# Mutating a minibinder against a DUF2442 domain-containing protein

The target was a DUF2442 domain-containing protein from Aquificales, possibly a single domain of it.

Target sequence: MIIIEHDDHFEIGFEEFTPQNEINFSIAPLGEDYRILIFDDKQITVPYQFIKELYKKPLIKLFTYVKLEENGMIVGHPIADIEVDRNAVWKVL

Starting binder: HRSRLVSEAARRELLREIRFLISRVRRLLRRRAAAGLPGSMTSRDLRDILEQLEQIYRRARAGRATRHGVVVVQVLRQSIEYLAQ

In silico complex, binder last:
Amino acid sequence: MIIIEHDDHFEIGFEEFTPQNEINFSIAPLGEDYRILIFDDKQITVPYQFIKELYKKPLIKLFTYVKLEENGMIVGHPIADIEVDRNAVWKVL
Amino acid sequence: HRSRLVSEAARRELLREIRFLISRVRRLLRRRAAAGLPGSMTSRDLRDILEQLEQIYRRARAGRATRHGVVVVQVLRQSIEYLAQ
């Protein structure tokens, strides 16, 4: 999986992710130091500091990607934009 | 928009799992309150887990038992096990 930080959003990419019509998002605690982000049936464990940064830049651009066998190039395709709400209401735009 | 729903058998299993986990989280929260720790980060995480379990339970009970919900409950079980140590 890939995380890219931009000035005003984050991009999060999963290899060969086949989304449904609607992307569901959840966040779960894992002790004090970690959180688990869940996009449909894909998950990623992040440090709690990432959550604090995410609330400062509250937009995730979710994408899927493949690695081309010929040259290892990564080709990405957008899936959804997710607006992050500090009150735990996350909205797919 | 329609989320991918699980089979009726899977929905019944999910409901049973959630009831078990809710009971366990409530017991953990009672023990922590009795030990003078209700404001701790662990207690806050357990309350967050409980709230998510209750939300997924309500949806599943209403016929909206989704693959996402199954995955979330699996993750929440892992979190409970970690916090119970």

Every structure and outcome here was predicted by computation, and none was measured at the bench.

## 1. M41Q and R44A

For the binder carrying M41Q and R44A, predicted association with the target was strongly favored over the starting design. In binder helix 2, M41 had packed against the target's loop residue E32, whereas Q41 only grazed target R35. Position 44 had no consistent contact as arginine or alanine, and binder H1 lost its packing against target E22. These contacts did not explain the gain, and neither mutation could be credited alone. The variant became the incumbent.

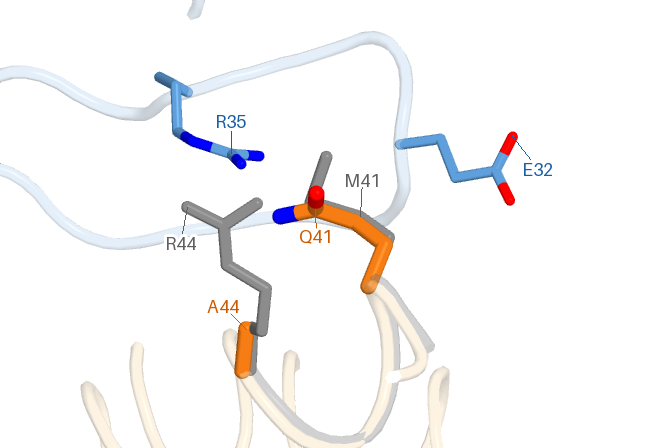
M41Q and R44A with target E32 and R35, showing old side chains in gray, new ones in orange and target residues in blue. These views use one predicted model apiece and draw its polar contacts as dashes; the discussion ignores those that don't recur across predictions.

## 2. Y82V

In the model, Y82V appeared to leave the binder better at binding the target. Y82, in binder helix 3, had rested on target G31, while the smaller valine just brushed L30 and G31. A compact hydrophobic side chain may have fitted more easily than an aromatic ring where this target strand runs into a loop. Y82V was carried forward.

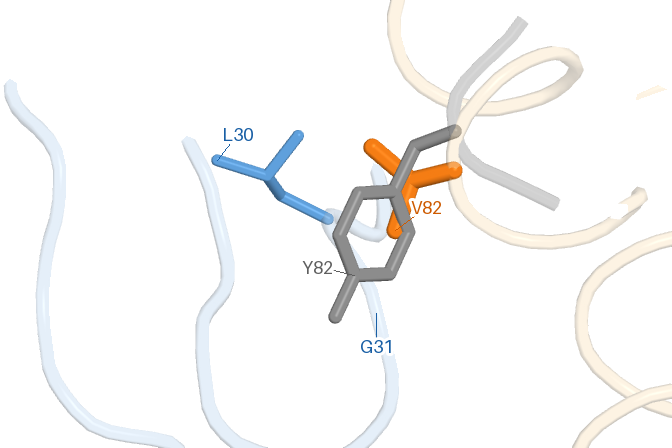
Y82V beside target L30 and G31.

## 3. H1N and R59E

The binder was changed by H1N and R59E, with essentially no net effect on predicted binding. The binder's terminal H1, which lay against target E22 again in the incumbent, gave way to an asparagine with no lasting contact. Position 59 in helix 2 stayed clear of the target with either charge. The H1 contact therefore seemed dispensable, and the incumbent was kept.

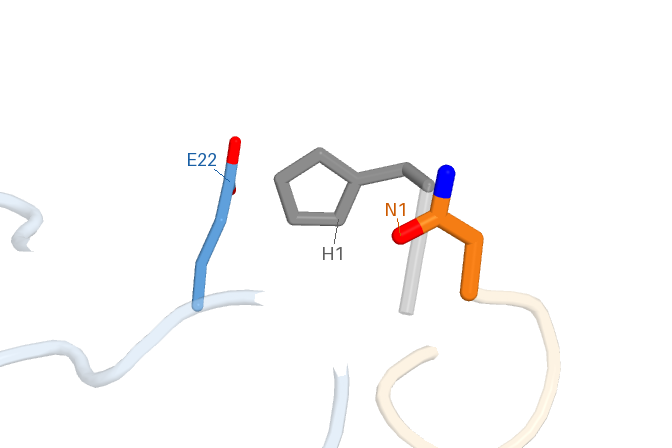
H1N near target E22.

## 4. I49D and Q78E

Predicted binding after I49D and Q78E was far weaker. Binder I49 in helix 2 had packed against target P29, and Q78 in helix 3 against target L30. The variant could not be placed reliably, so its new contacts were unknown. Both mutations put carboxylates where nonpolar target side chains had been met, which probably cost hydration without offering a charged partner. Either could have been responsible, and both were dropped.

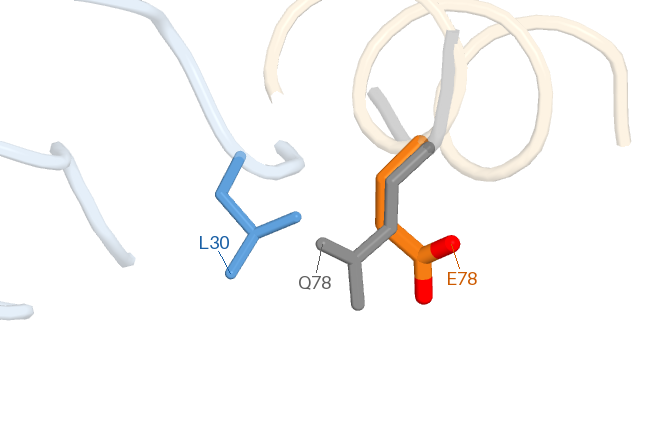
Q78E with target L30, the variant overlaid on the incumbent's pose.

## 5. V75F and S79Y

With V75F and S79Y, modelled association was heavily disfavored relative to the incumbent. In binder helix 3, V75 had nestled against the target's strand residues I36 and I38, and S79 had hydrogen-bonded to the backbone of target P29. No dependable binding arrangement emerged for the variant. Aromatic rings in place of these small side chains may have held the helix away from the strands, though their effects were not separated. The incumbent stayed.

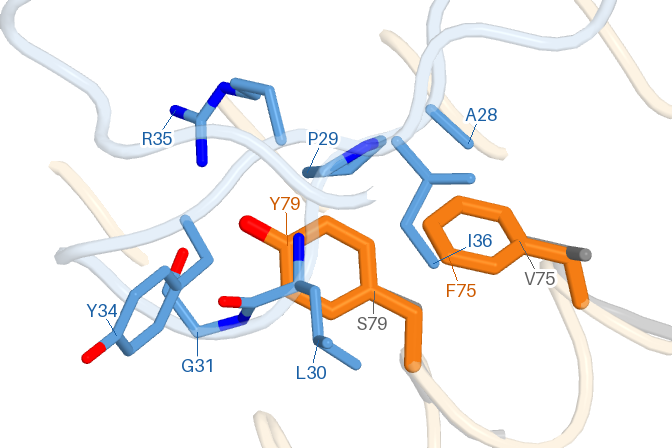
V75F and S79Y among target residues including A28, P29, L30 and I36, with the variant superimposed on the incumbent's pose.

## 6. V71F

V71F appeared, in the model, to make the binder much worse at binding. V71 in helix 3 had packed against target D41, and the phenylalanine reached I38 and Q43 as well. Elsewhere, binder Q41 met target E32, and binder V82 replaced Q78 against target L30. The wider contact did not explain the loss, although the ring may have nudged the helix out of a better fit. Valine was retained.

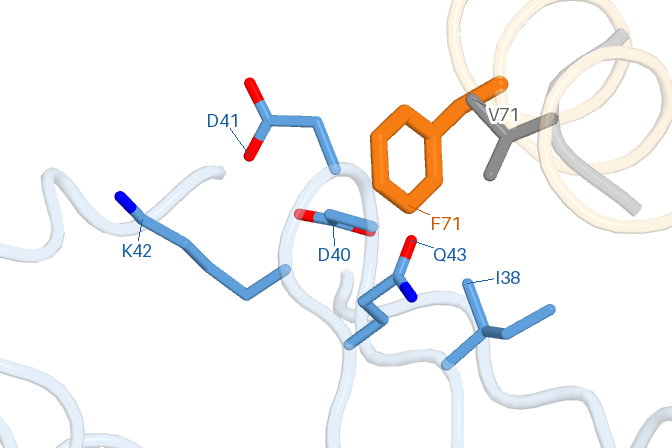
V71F with target residues including I38, D41 and Q43.

## 7. V75Q and L76N

The next variant carried V75Q and L76N, and a large impairment of predicted binding followed. Binder V75 had covered target I36 and I38, while its helix 3 neighbor L76 had lightly touched target A28. The variant's position on the target was uncertain. Polar amides would be poor partners for this nonpolar patch, and asparagine could also have weakened the helix. Neither mutation was kept.

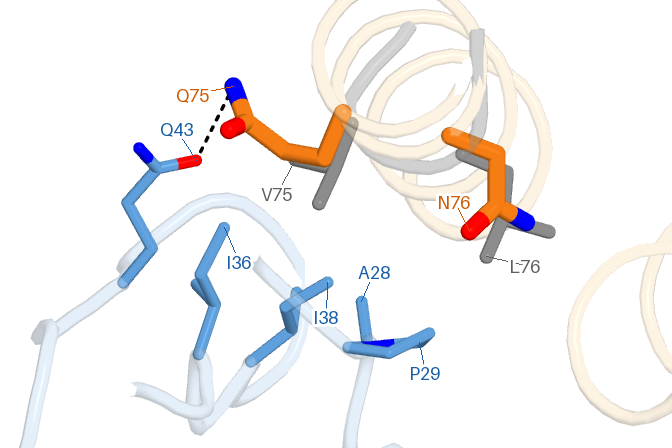
V75Q and L76N facing target residues including A28, I36 and I38.

## 8. D45Y

Computed binding after D45Y was much weaker. Binder D45, in helix 2, had packed against target P29 and formed a salt bridge with target R35. With tyrosine, the model found no convincing complex. This single mutation removed the negative charge and added bulk, so the likely causes were a lost ion pair, crowding or both. Aspartate remained.

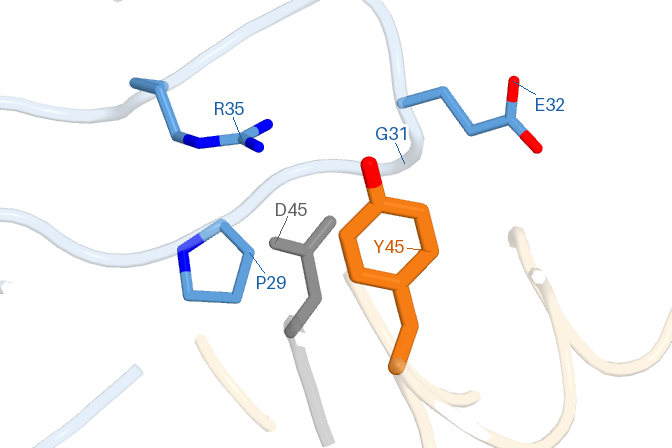
D45Y with target P29, G31, E32 and R35.

## 9. Q41F and I49K

For the binder carrying Q41F and I49K, predicted association fell far below the incumbent's. In helix 2, binder Q41 had only skimmed target R35, whereas I49 had lain against target P29. No reliable placement was obtained. As in variant 4, a charge had replaced the isoleucine, which suggested that the proline ring needed a nonpolar partner. Both variants included another mutation, however, so this remained an inference. The pair was discarded.

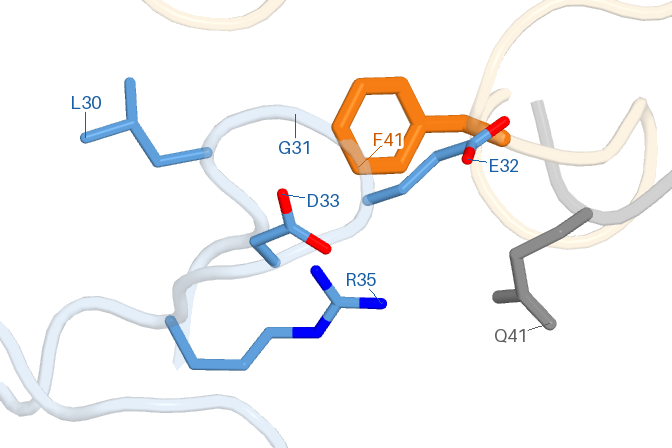
Q41F near target residues including E32 and R35, with the variant laid over the incumbent's pose.

## 10. R31E

In the model, R31E seemed to leave the binder no better or worse at binding. Binder position 31, in helix 1, made no persistent contact with the target before or after the mutation. Its distance from the interface probably explained why reversing the charge mattered so little. The incumbent was unchanged.

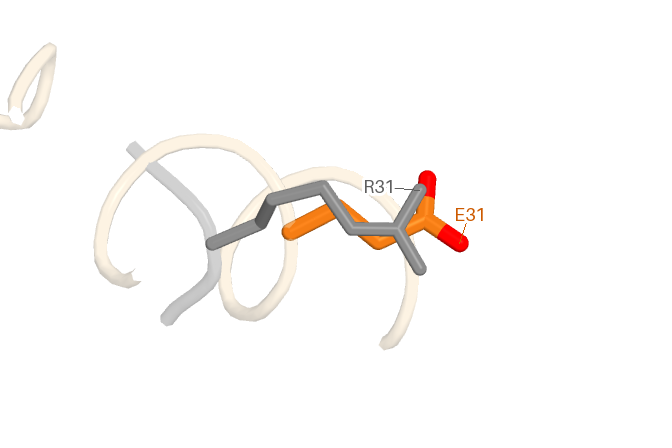
R31E on the binder, with no target residue near enough to be drawn.

## 11. D48G and L83M

The binder received D48G and L83M, and the predicted consequence was severely impaired binding. D48 in helix 2 had grazed target I27 and P29, contacts that glycine did not maintain. In helix 3, L83 had brushed target G31, and methionine packed against P29 instead. These modest shifts did not account for so large a loss. Glycine may have loosened helix 2, which presents D45 and I49 to the target, but it was not tested alone. Both mutations were dropped.

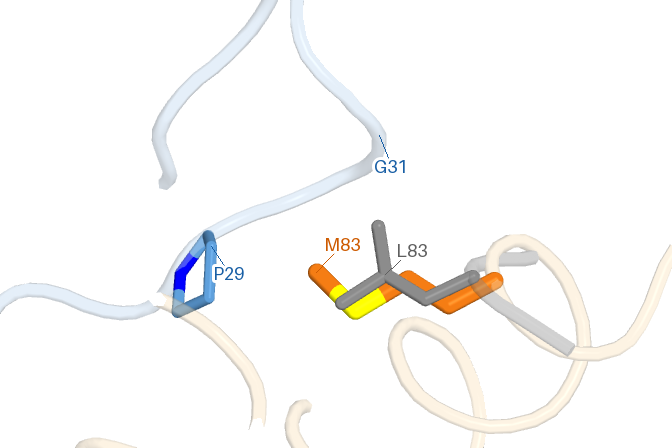
L83M beside target P29 and G31.

## 12. H68Y

Modelled binding after H68Y was far weaker. Binder H68, in helix 3, had been tucked against target N24, F25, I38 and D40, with hydrogen bonds to S26 and to the backbone of D40. The tyrosine variant had no well-defined place on the target. Histidine offers a compact ring whose nitrogens can donate or accept hydrogen bonds, a geometry that the longer tyrosine probably could not reproduce. H68 was kept.

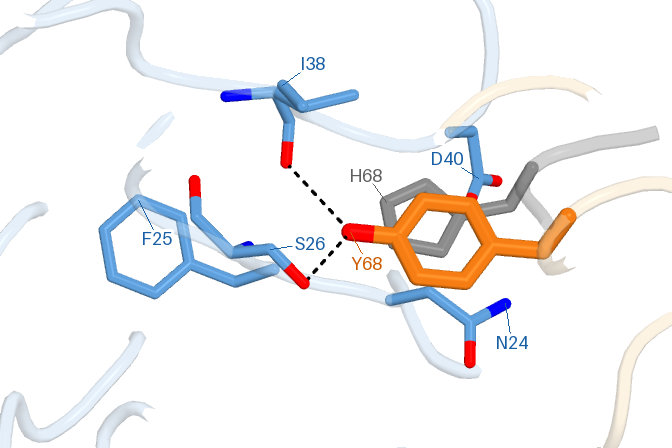
H68Y with target N24, F25, S26, I38 and D40.

## 13. D45E and Q52T

With D45E and Q52T, the predicted association was strongly disfavored against the incumbent. Along binder helix 2, D45 had paired with target R35 and packed against P29, while Q52 had hydrogen-bonded to the backbone of target I27. The variant's binding mode was unresolved. Glutamate preserved the charge but extended its reach, and threonine was probably too short to meet the strand backbone. Either change could have disturbed the fit, and neither was adopted.

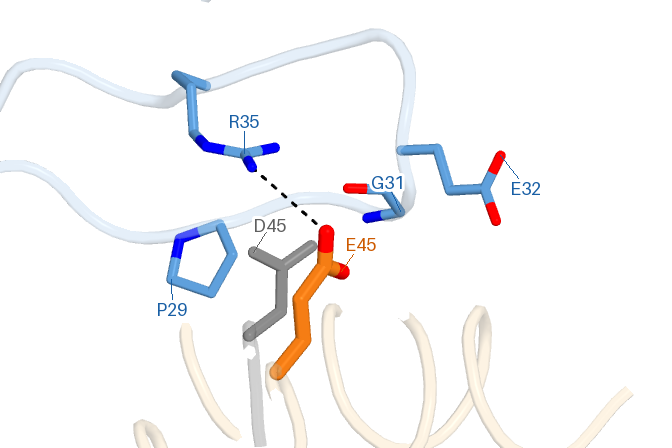
D45E alongside target P29, G31, E32 and R35.

## 14. Q78Y

Q78Y appeared to leave the modelled binder worse at binding the target. Tyrosine packed against target L30, as glutamine had, and binder V82 also settled against that leucine. The contacts gave no clear reason for the decline. A rigid ring at this helix 3 position may have adapted less well to L30 than a flexible chain. The incumbent stood.

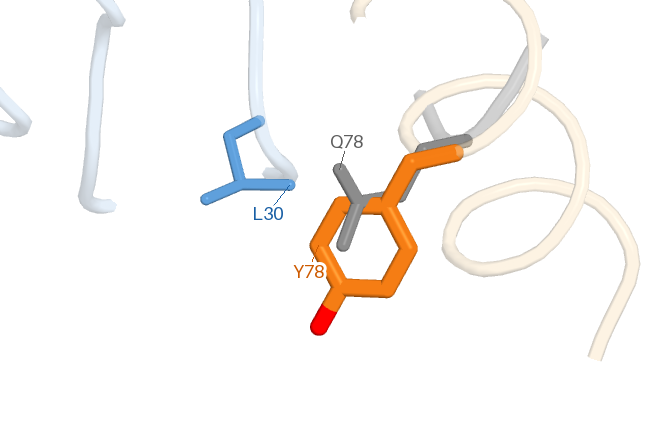
Q78Y next to target L30.

## 15. L76I

The binder was altered by L76I, which greatly impaired predicted binding. Binder L76 had made only glancing contact with target A28, yet the isoleucine variant could not be positioned with any certainty. So light a contact did not explain the result. Isoleucine is similarly hydrophobic but branches closer to the backbone, which may have disturbed helix 3 or its packing within the binder. Shape could thus also have mattered for L76N in variant 7. Leucine stayed.

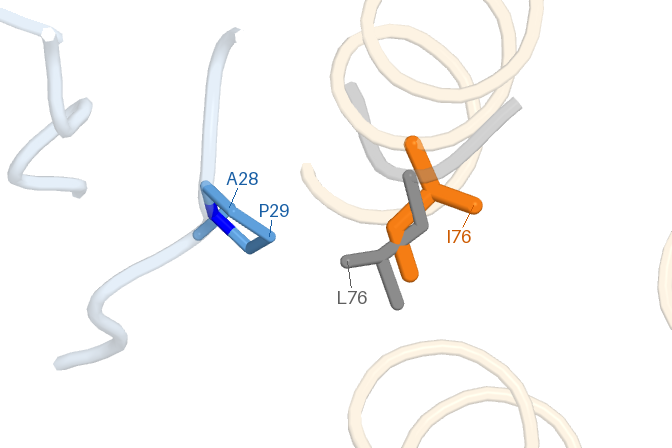
L76I near target A28 and P29.

## 16. Q78M and L83A

Predicted binding after Q78M and L83A was stronger. M78 kept the binder's packing against target L30, while A83 gave up the faint contact that leucine had made with target G31. Nearby in helix 3, binder S79 gained packing against target P29, and V82 against L30. Flexible, nonpolar methionine plausibly suited L30, and the smaller alanine may have let the helix settle closer. Neither was tested separately, and the V82 contact had also appeared in weaker variants. Both mutations passed into the new incumbent.

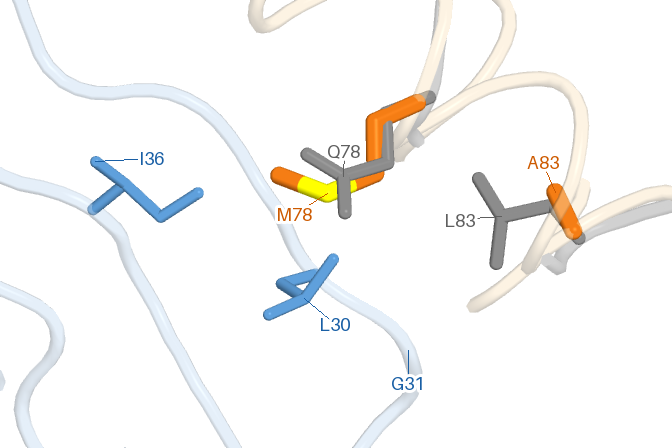
Q78M and L83A with target L30, G31 and I36.

## 17. H68D

For the binder carrying H68D, computed association was markedly disfavored relative to the incumbent. No trustworthy complex was found, so nothing could be said to replace the binder histidine's hydrogen bonds to target S26 and the D40 backbone, or its surrounding packing. Aspartate lacked the ring and would have brought negative charge near target D40 and D41. Together with H68Y, this suggested that the site depended on both histidine's shape and its hydrogen bonding. The mutation was dropped.

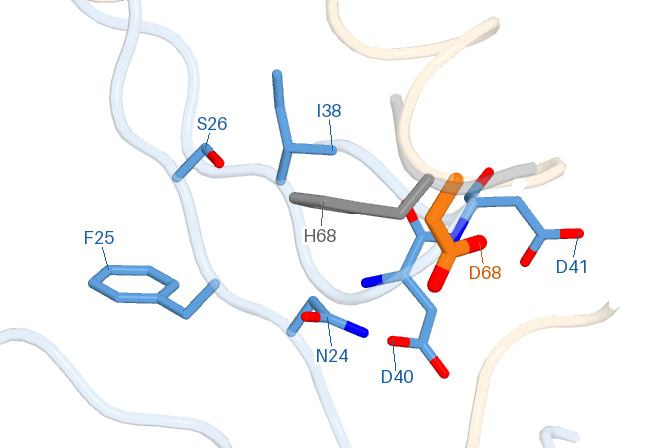
H68D among target residues including F25, S26, I38 and D40, with the variant overlaid on the incumbent's pose.

## 18. D45E and V82I

In the model, D45E with V82I appeared to leave the binder far worse at binding. Binder E45 retained the packing against target P29 and the salt bridge to R35, and I82 still met target L30. Binder E51 gained a salt bridge to target K91, but H1 lost a hydrogen bond to target E22 and S79 lost its packing against P29. The larger side chains may have shifted the fit. D45E had also appeared in variant 13, which made it a suspect, though it was never isolated. The incumbent was retained.

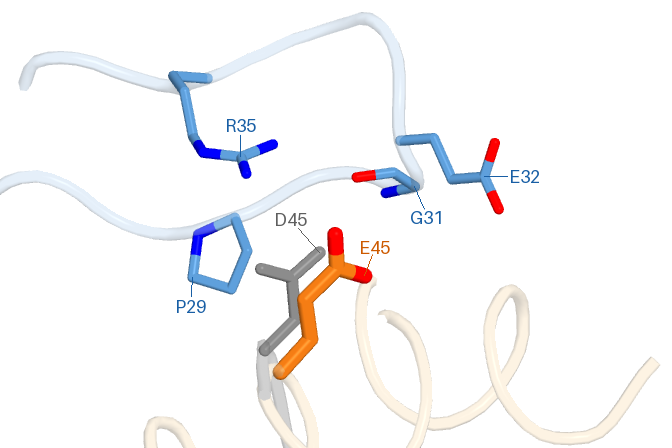
D45E with target P29, G31, E32 and R35.

## The best design and what the target favored

Variant 16 was the best overall, carrying M41Q, R44A, Q78M, Y82V and L83A. Its interface was modelled with confidence, and its predicted binding was far better than that of the starting design.

Final binder: HRSRLVSEAARRELLREIRFLISRVRRLLRRRAAAGLPGSQTSADLRDILEQLEQIYRRARAGRATRHGVVVVQVLRMSIEVAAQ

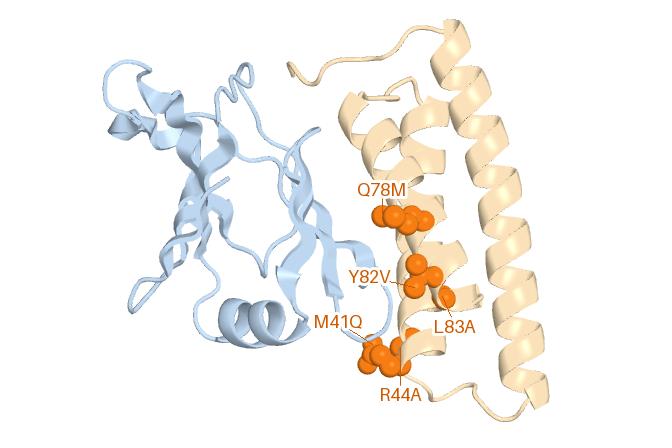
The whole final complex, with the target in pale blue, the binder in pale orange and side chains that differ from the start as orange spheres.

The predictions favored a binder that laid helices 2 and 3 closely against the target's strands. In helix 3, they favored histidine at 68, hydrogen-bonded to target S26 and the D40 backbone. Compact valines at 71, 72 and 75 met target D41, I38 and I36, although 72 was never varied. Leucine was preferred at 76, and the small S79 bonded to the target's P29 backbone. Target L30 was best served by binder M78 and V82, accompanied by alanine at 83.

In helix 2, the favored arrangement had a short acidic side chain at 45 for target R35, nonpolar I49 against target P29, and Q52 reaching the target's I27 backbone. Support for I49, Q52, V75 and S79 came from their contacts and from paired mutations only. At the binder's terminus, H1 and S3 hydrogen-bonded to the target loop around E22 and N24, but H1 seemed replaceable, and charge reversals at binder positions 31 and 59 were tolerated.

The predictions argued against aromatic bulk at binder positions 45, 71, 78 and 82, and against exchanging H68 for tyrosine or aspartate. With less certainty, they discouraged rings at 75 and 79, added charge or polarity facing target P29, L30, I36 and I38, and glycine within helix 2. Even conservative substitutions could be costly, and the predictions favored a close fit of shape and chemistry over additional contact.